A helical minibinder against phosphoribosyl-AMP cyclohydrolase

The surface covered on this bacterial phosphoribosyl-AMP cyclohydrolase centres on a patch of nonpolar strand residues, with backbone groups available for hydrogen bonding. Around it lie the end of a helix and loops bearing acidic and basic side chains. A 71-residue minibinder lays its first two helices across this surface. All the structures and binding outcomes described here are computational estimates, and none has been measured.

Target sequence: MTSIDELDWNDKGLLPAIVQDSDTGQVLMLAWVNEAALRRTFLTGEVHFWSRSRQTLWHKGETSGNTMVLAAAAYDCDGDALLFKVVPRGPACHTGNTSCFYTPLTFDDVVDPDSTRQAGEPVFQWSPEAAEGEDR

Starting binder sequence: GKIEILRQFHEAVEEFRREGMSEEQRAAVRQLQRDLGDLMREASEESGEFSEAQLARVRQLFAELERLRNQ

Structure prediction before any mutation:
Amino acid sequence: MTSIDELDWNDKGLLPAIVQDSDTGQVLMLAWVNEAALRRTFLTGEVHFWSRSRQTLWHKGETSGNTMVLAAAAYDCDGDALLFKVVPRGPACHTGNTSCFYTPLTFDDVVDPDSTRQAGEPVFQWSPEAAEGEDR
Amino acid sequence: GKIEILRQFHEAVEEFRREGMSEEQRAAVRQLQRDLGDLMREASEESGEFSEAQLARVRQLFAELERLRNQ
């Protein structure tokens, strides 16, 4: 029995994968992986996902050059999420941001439905600029 | 095979990270990891092996990593 047999793929054959910069520890993005994308990631040493919108394998950064070298991987205690530790060659987000997590979600936005949301200073060096599309 | 070489290199990097790196060492190591990634992309998927020329480059990457660790 191998470690891959412990993975608990969802009913669409997918797992979420958290992508973390192996040097800084910053969380860069989250995307979905099927078994084929996982195997391609390990065989090539570069991160691949499964694009749900296009229904195809997605070599992260293939078009932009902003690929991610796989440095290490893990799965969580229930086997239903993956962690890829990576060395990026450029920004993870198609917006040009290092991380896709650049828009804060404040306590007021969540607990006070009448509050007016304001873009604020990043808590984790985020940019409040909008994000669109998947990185190619 | 080349997958085992990748694993060994990145494990050695993690050992070095636990020992501590200066900012200059971190930048140099990131470039070595990217260079290894380039060699992986260049290598034939069918063979599962690096060519002799690519292996010489891999040895240089390992040697440079060890040089950085011993600074």
């Amino acid at each position: 029995m191998t470690s891959i047999d412990e993975l608990d793929w969802n009913d669409k054959g997918l797992l979420p994968a958290i992508v973390q910069d192996s040097d800084t520890g910053q969380v860069l993005m989250l995307a979905w992986v099927n078994e084929a994308a996982l195997r391609r990631t390990f065989l090539t040493g570069e991160v691949h996902f499964w694009s749900r919108s296009r229904q195809t394998l997605w070599h992260k950064g293939e078009t932009s050059g902003n690929t991610m070298v796989l440095a290490a991987a893990a799965y969580d205690c229930d086997g239903d999420a993956l962690l890829f530790k990576v060395v990026p060659r450029g920004p993870a987000c198609h917006t040009g941001n290092t991380s896709c997590f650049y828009t804060p979600l404040t306590f007021d936005d969540v607990v006070d439905p009448d509050s007016t949301r304001q873009a604020g200073e990043p808590v984790f060096q985020w940019s409040p600029e909008a994000a669109e599309g998947e990185d190619r | 095979g080349k997958i085992e070489i990748l694993r060994q290199f990145h494990e050695a990097v993690e050992e070095f990270r636990r020992e501590g790196m200066s900012e200059e060492q971190r930048a140099a190591v990131r470039q070595l990891q990217r260079d290894l990634g380039d060699l992986m992309r260049e290598a034939s998927e069918e063979s599962g092996e690096f060519s002799e020329a690519q292996l010489a480059r891999v040895r240089q990457l390992f040697a440079e990593l060890e040089r950085l660790r011993n600074q």

The target's strands supply V69, L70, A71 and V87, its helix supplies F42 to T44, and its loops supply S22, D23, G45, E46, P88 and R89. Each mutant is made from, and compared with, the best design so far, called the template.

R30K, in the binder's second helix, is predicted to be neutral. Arginine rests against target D23 and forms a salt bridge with it, whereas lysine touches D23 and V87 without the bridge. Either the new contact compensates or this ion pair contributes little. The starting design remains the template.

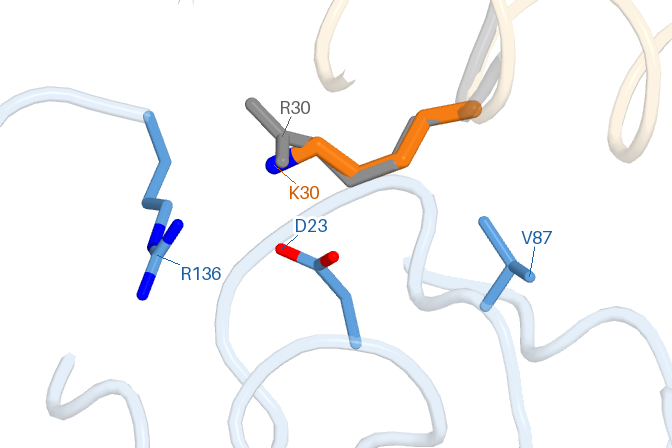
R30K with target D23, V87 and R136, showing the old side chain in gray, the new one in orange and the target residues in blue. Dashes in these pictures mark polar contacts in a single prediction; some don't hold up in repeat predictions, and the text doesn't count them.

R34L, one turn along the same helix, is predicted to be beneficial. Arginine donates a hydrogen bond to the backbone of target P88 and lies against R89. Leucine gives up that bond but packs against both V87 and R89, and its backbone keeps a hydrogen bond to R89. Binder R30 exchanges its D23 salt bridge for the vacated P88 backbone, and binder M40 gains contact with target T44. A nonpolar side chain probably suits V87 and avoids placing a positive charge beside R89. This mutant becomes the template.

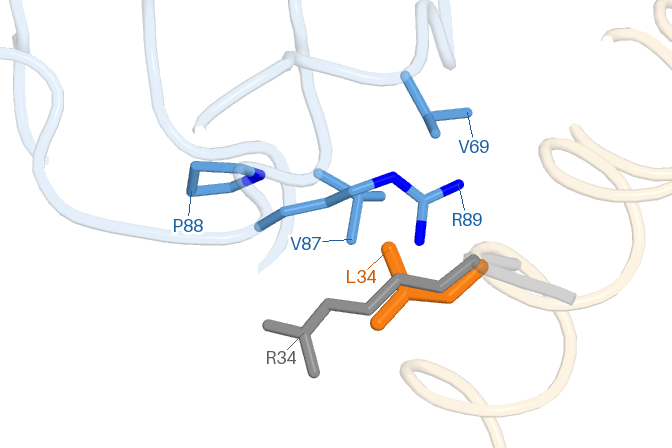
R34L beside target V69, V87, P88 and R89.

R17V, in the first helix, is far inferior by the score. The arginine hydrogen-bonds to the backbone of target S22 and both packs and pairs with D23. Valine has neither the reach nor the charge to do this, and the mutant cannot be placed on the target with confidence. R17, which appears to anchor the binder to this loop, is retained.

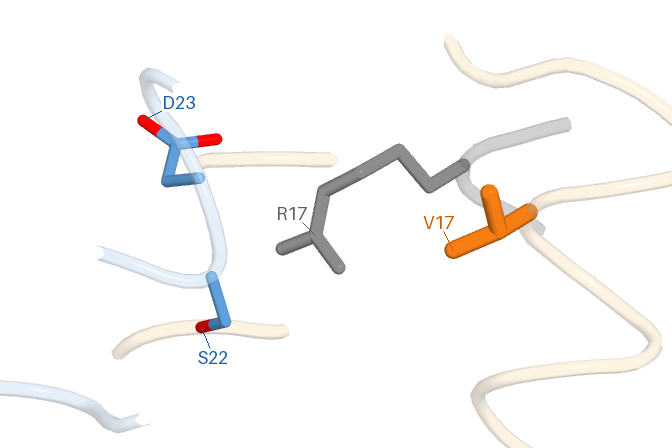
R17V with target S22 and D23.

G37A is predicted to be strongly deleterious. This second-helix glycine only grazes target V69 and R89, yet the alanine mutant yields no reliable model of the complex. Because alanine normally stabilizes a helix relative to glycine, the likelier cause is steric: the helix may pass too close to the target to admit a methyl group. Glycine stays.

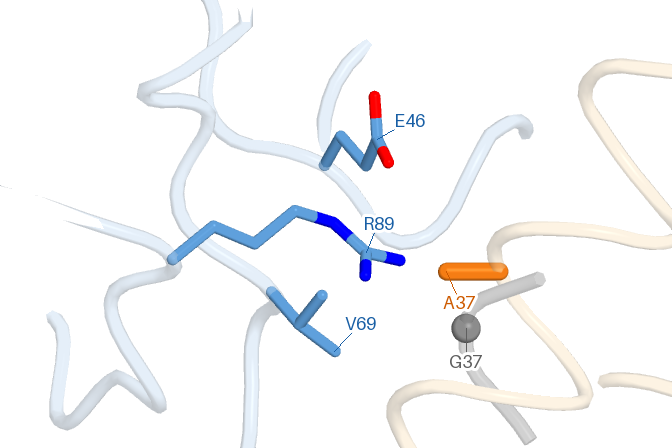
G37A near target E46, V69 and R89.

H10L, in the first helix, is also far inferior by the score and is not kept. Histidine lies on target A71 and hydrogen-bonds to the backbone of L70. Leucine could offer nonpolar contact, but its side chain cannot make that bond, which may explain why no dependable bound arrangement emerges.

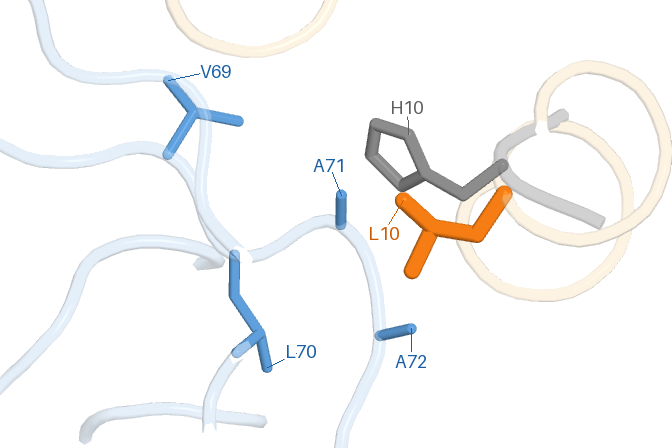
H10L laid onto the template's pose, with target V69, L70, A71 and A72.

H10V is predicted to be strongly deleterious as well. Valine hardly reaches target L70 and A71, so both the hydrogen bond and the close packing are lost. Binder R30 also leaves the target's P88 backbone for a salt bridge with D21. The two aliphatic replacements suggest that hydrophobicity alone is insufficient at position 10, despite its nonpolar neighbours, and the template keeps histidine.

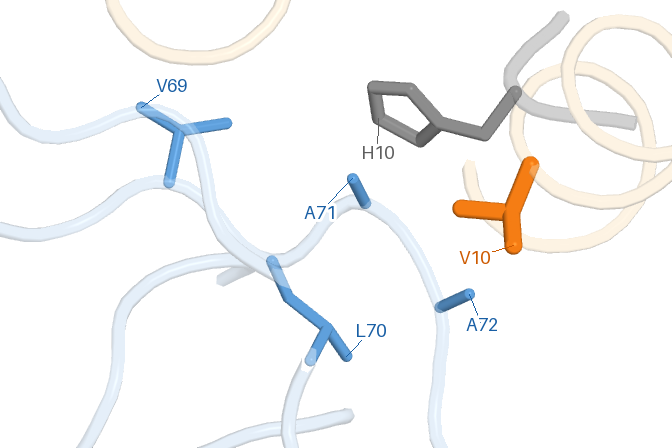
H10V facing target V69, L70, A71 and A72.

E14Y, a turn further along the first helix, is inferior by the score and is set aside. Glutamate just brushes target S22, and tyrosine finds no lasting contact. Binder R26 comes near the like-charged target R136, which may carry a cost, but the local contacts do little to explain the result.

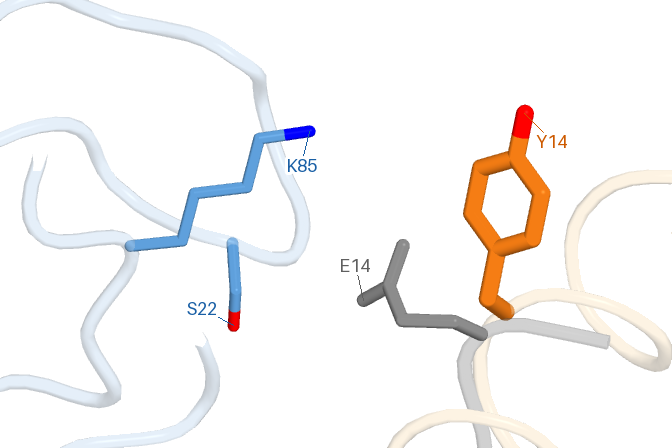
E14Y with target S22 and K85.

L34Q is predicted to be strongly deleterious, so leucine remains. Where leucine packs against target V87 and R89, glutamine leaves the binder without a trustworthy placement. Its amide presumably brings polar atoms to a spot that favors hydrocarbon, which even the original arginine could supply through its longer stem.

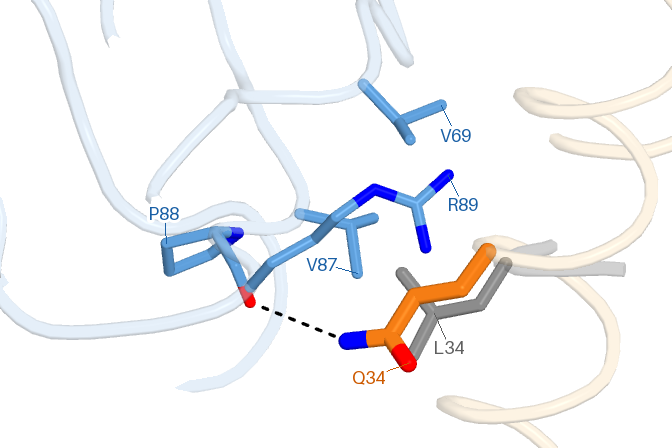
L34Q among target V69, V87, P88 and R89.

By the score, G37Y is far inferior to the template. Glycine's glancing approach to target V69 and R89 gives way to a complex that cannot be modelled confidently. The failure of both a small and a large side chain supports the inference that there is no spare room here, and glycine is again retained.

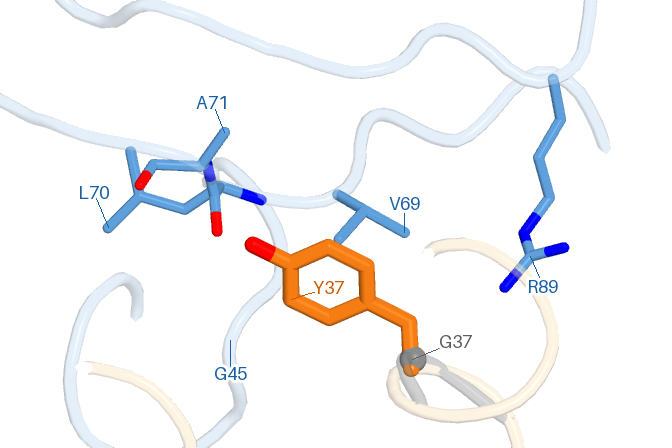
G37Y laid onto the template's pose, with target G45, V69, L70, A71 and R89.

Q33Y, in the second helix, is predicted to be deleterious and is not carried forward. Glutamine rests on target V87, while tyrosine reaches A71 as well, and binder S44 gains contact with target T44. However, binder R30 loses its bond to the P88 backbone, and binder E45 loses its salt bridge with target R40. Accommodating the ring seems to cost more elsewhere than the added packing returns.

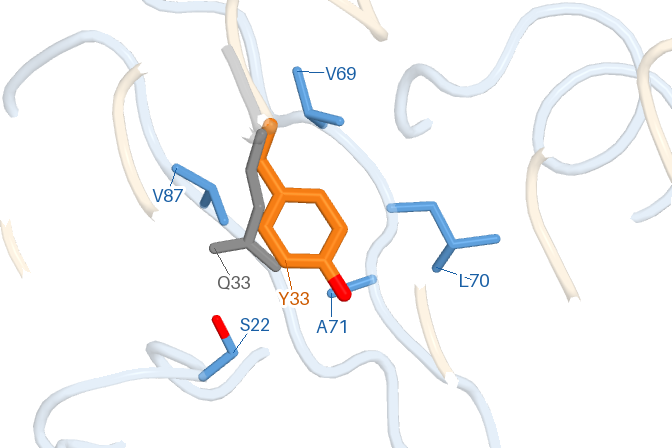
Q33Y with target S22, V69, L70, A71 and V87.

E45D, further along the second helix, is predicted to be strongly beneficial. Shortening the side chain by one methylene removes the salt bridge with target R40 and leaves only a faint contact with L43. The gains appear on the first helix, where binder I3 now packs against target F42, and binder L6 against L70 and A71. Binder L34 loses its backbone bond to R89, and M40 its contact with T44. The shorter residue may let the binder settle so that its first helix buries more nonpolar surface, which can be worth more than an exposed ion pair. The template is now R34L/E45D.

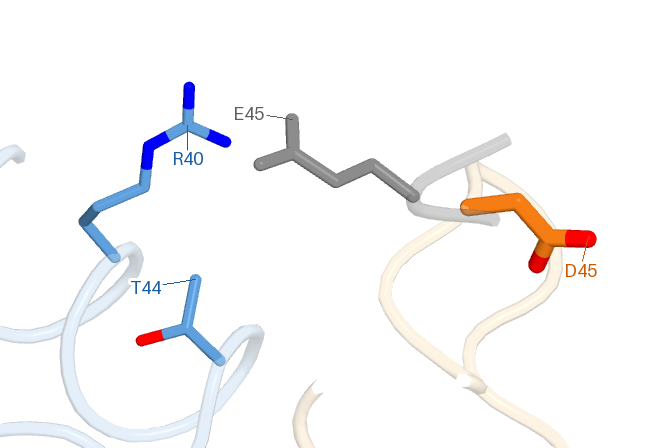
E45D with target R40 and T44.

K2R, at the start of the first helix, is far inferior by the score. In the template, lysine hydrogen-bonds to the backbone of target L43. Arginine holds no steady contact, and the binder shifts. Binder I3 moves from target F42 to L43, and L6 leaves L70 and A71. New contacts from binder H10 to the L70 backbone and from R26 to D23 evidently do not compensate. Since the charge is unchanged, the fit of lysine's compact amino group probably matters, and K2 is kept.

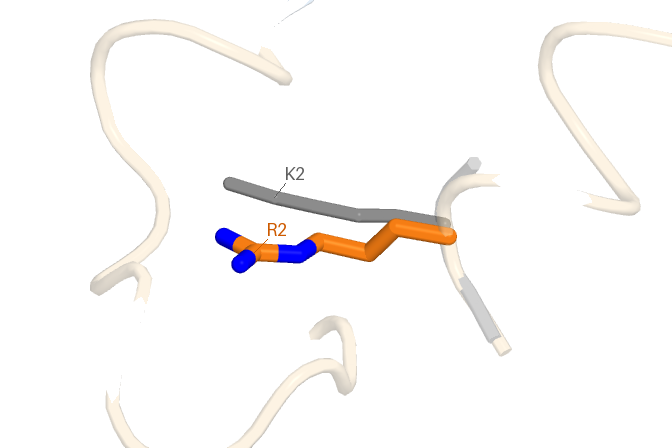
K2R, with the old binder laid onto the new pose.

L34F is predicted to be strongly deleterious. Leucine in this template contacts target V69, V87 and R89. Phenylalanine trades V69 for P88 and restores the backbone bond to R89, but binder L6 loses target A71 and R30 loses its bond to P88. The ring may be too bulky for the site, suggesting that size and shape count alongside hydrophobicity. Leucine stays.

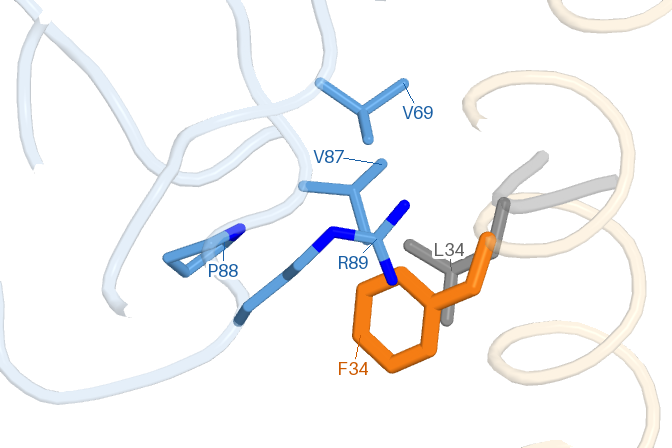
L34F beside target V69, V87, P88 and R89.

H10Q is inferior by the score, leaving the template unchanged. Histidine here lies against target A71 and A72, without its earlier hydrogen bond. Glutamine touches only A71, and binder L6 loses its own contact with that residue. Taken with the leucine and valine mutants, this suggests that the site favors histidine's combination of a flat ring and polar atoms.

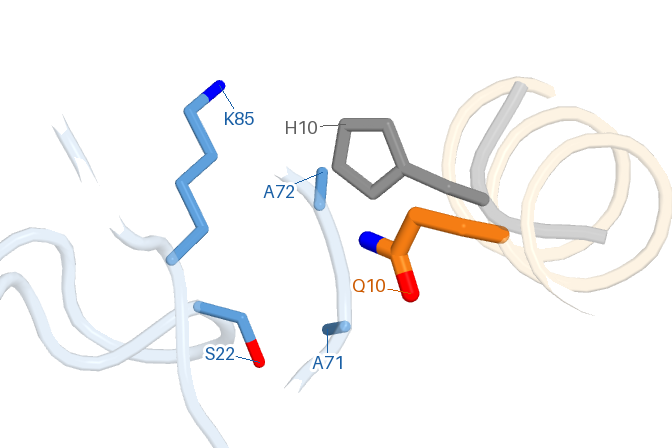
H10Q with target S22, A71, A72 and K85.

L6N, in the first helix, is predicted to be beneficial. Leucine's packing against target L70 and A71 is replaced by a hydrogen bond from asparagine to the L70 backbone. Binder H10 regains its own bond to L70, L34 regains its backbone bond to R89, and I3 adds contact with L43. Some packing is lost, between binder H10, L34 and S44 and target A72, V69 and L43, respectively. A short amide plausibly satisfies a strand backbone group that leucine can only cover. L6N joins the template.

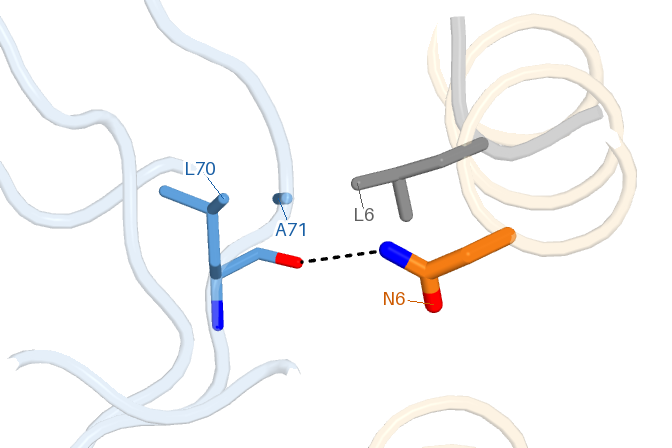
L6N facing target L70 and A71.

Q33F is far inferior by the score and is not kept. Glutamine lies against target V87, whereas the phenylalanine mutant has no credible bound pose. Both aromatic replacements thus fare poorly, perhaps through crowding. Tyrosine's hydroxyl may soften the penalty, although the two were tested on different templates.

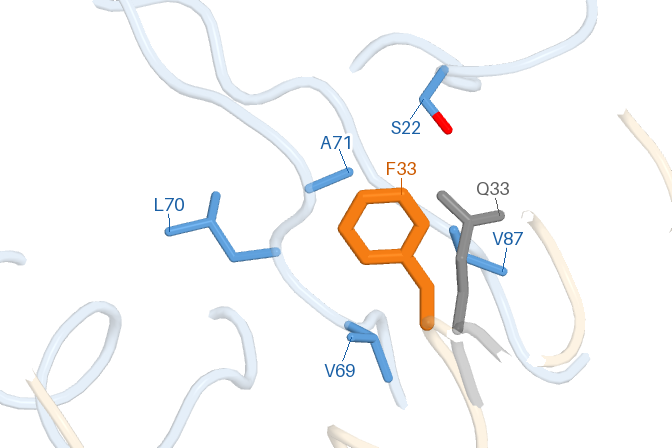
Q33F with target S22, V69, L70, A71 and V87.

The best design of the series is L6N/R34L/E45D. It is far superior to the starting binder by the score, and its interface is predicted with confidence.

Final binder sequence: GKIEINRQFHEAVEEFRREGMSEEQRAAVRQLQLDLGDLMREASDESGEFSEAQLARVRQLFAELERLRNQ

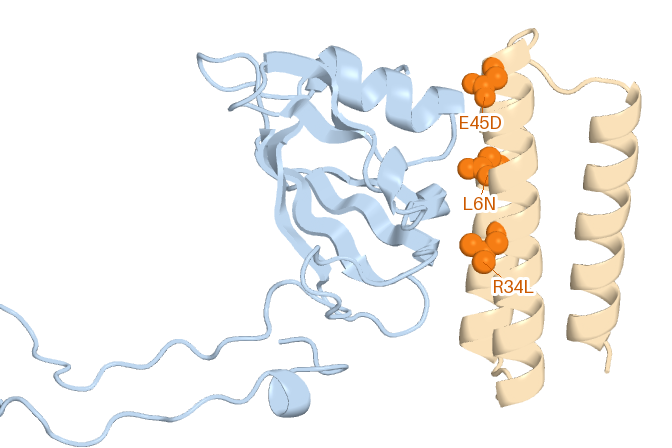
The whole final complex, with the target in pale blue, the binder in pale orange and the side chains of L6N/R34L/E45D as orange spheres.

Against this target, the predictions favor a binder that recognizes backbone as well as side chains. On the first helix, that means lysine at position 2 bonding to the main chain of target L43, asparagine at 6 and histidine at 10 to that of L70, and arginine at 17 to that of S22 while it pairs with D23. Binder I3 covers target F42 and L43. On the second helix, they favor glutamine at 33 and a medium-sized aliphatic residue, leucine, at 34 over target V87, with glycine at 37 and aspartate at 45. Binder R26, D38 and R41 complement the charges of target D23, R89 and E46, although no mutant tests their contribution, and position 30 accepts lysine or arginine in the starting design.

The predictions disfavor added bulk at binder position 37, aromatic rings at 14, 33 and 34, glutamine at 10 or 34, aliphatic replacements at 10 and 17, and arginine at 2. An extra local contact or salt bridge does not reliably improve predicted binding, and the favored side chains appear to be those that let both helices sit on the target together.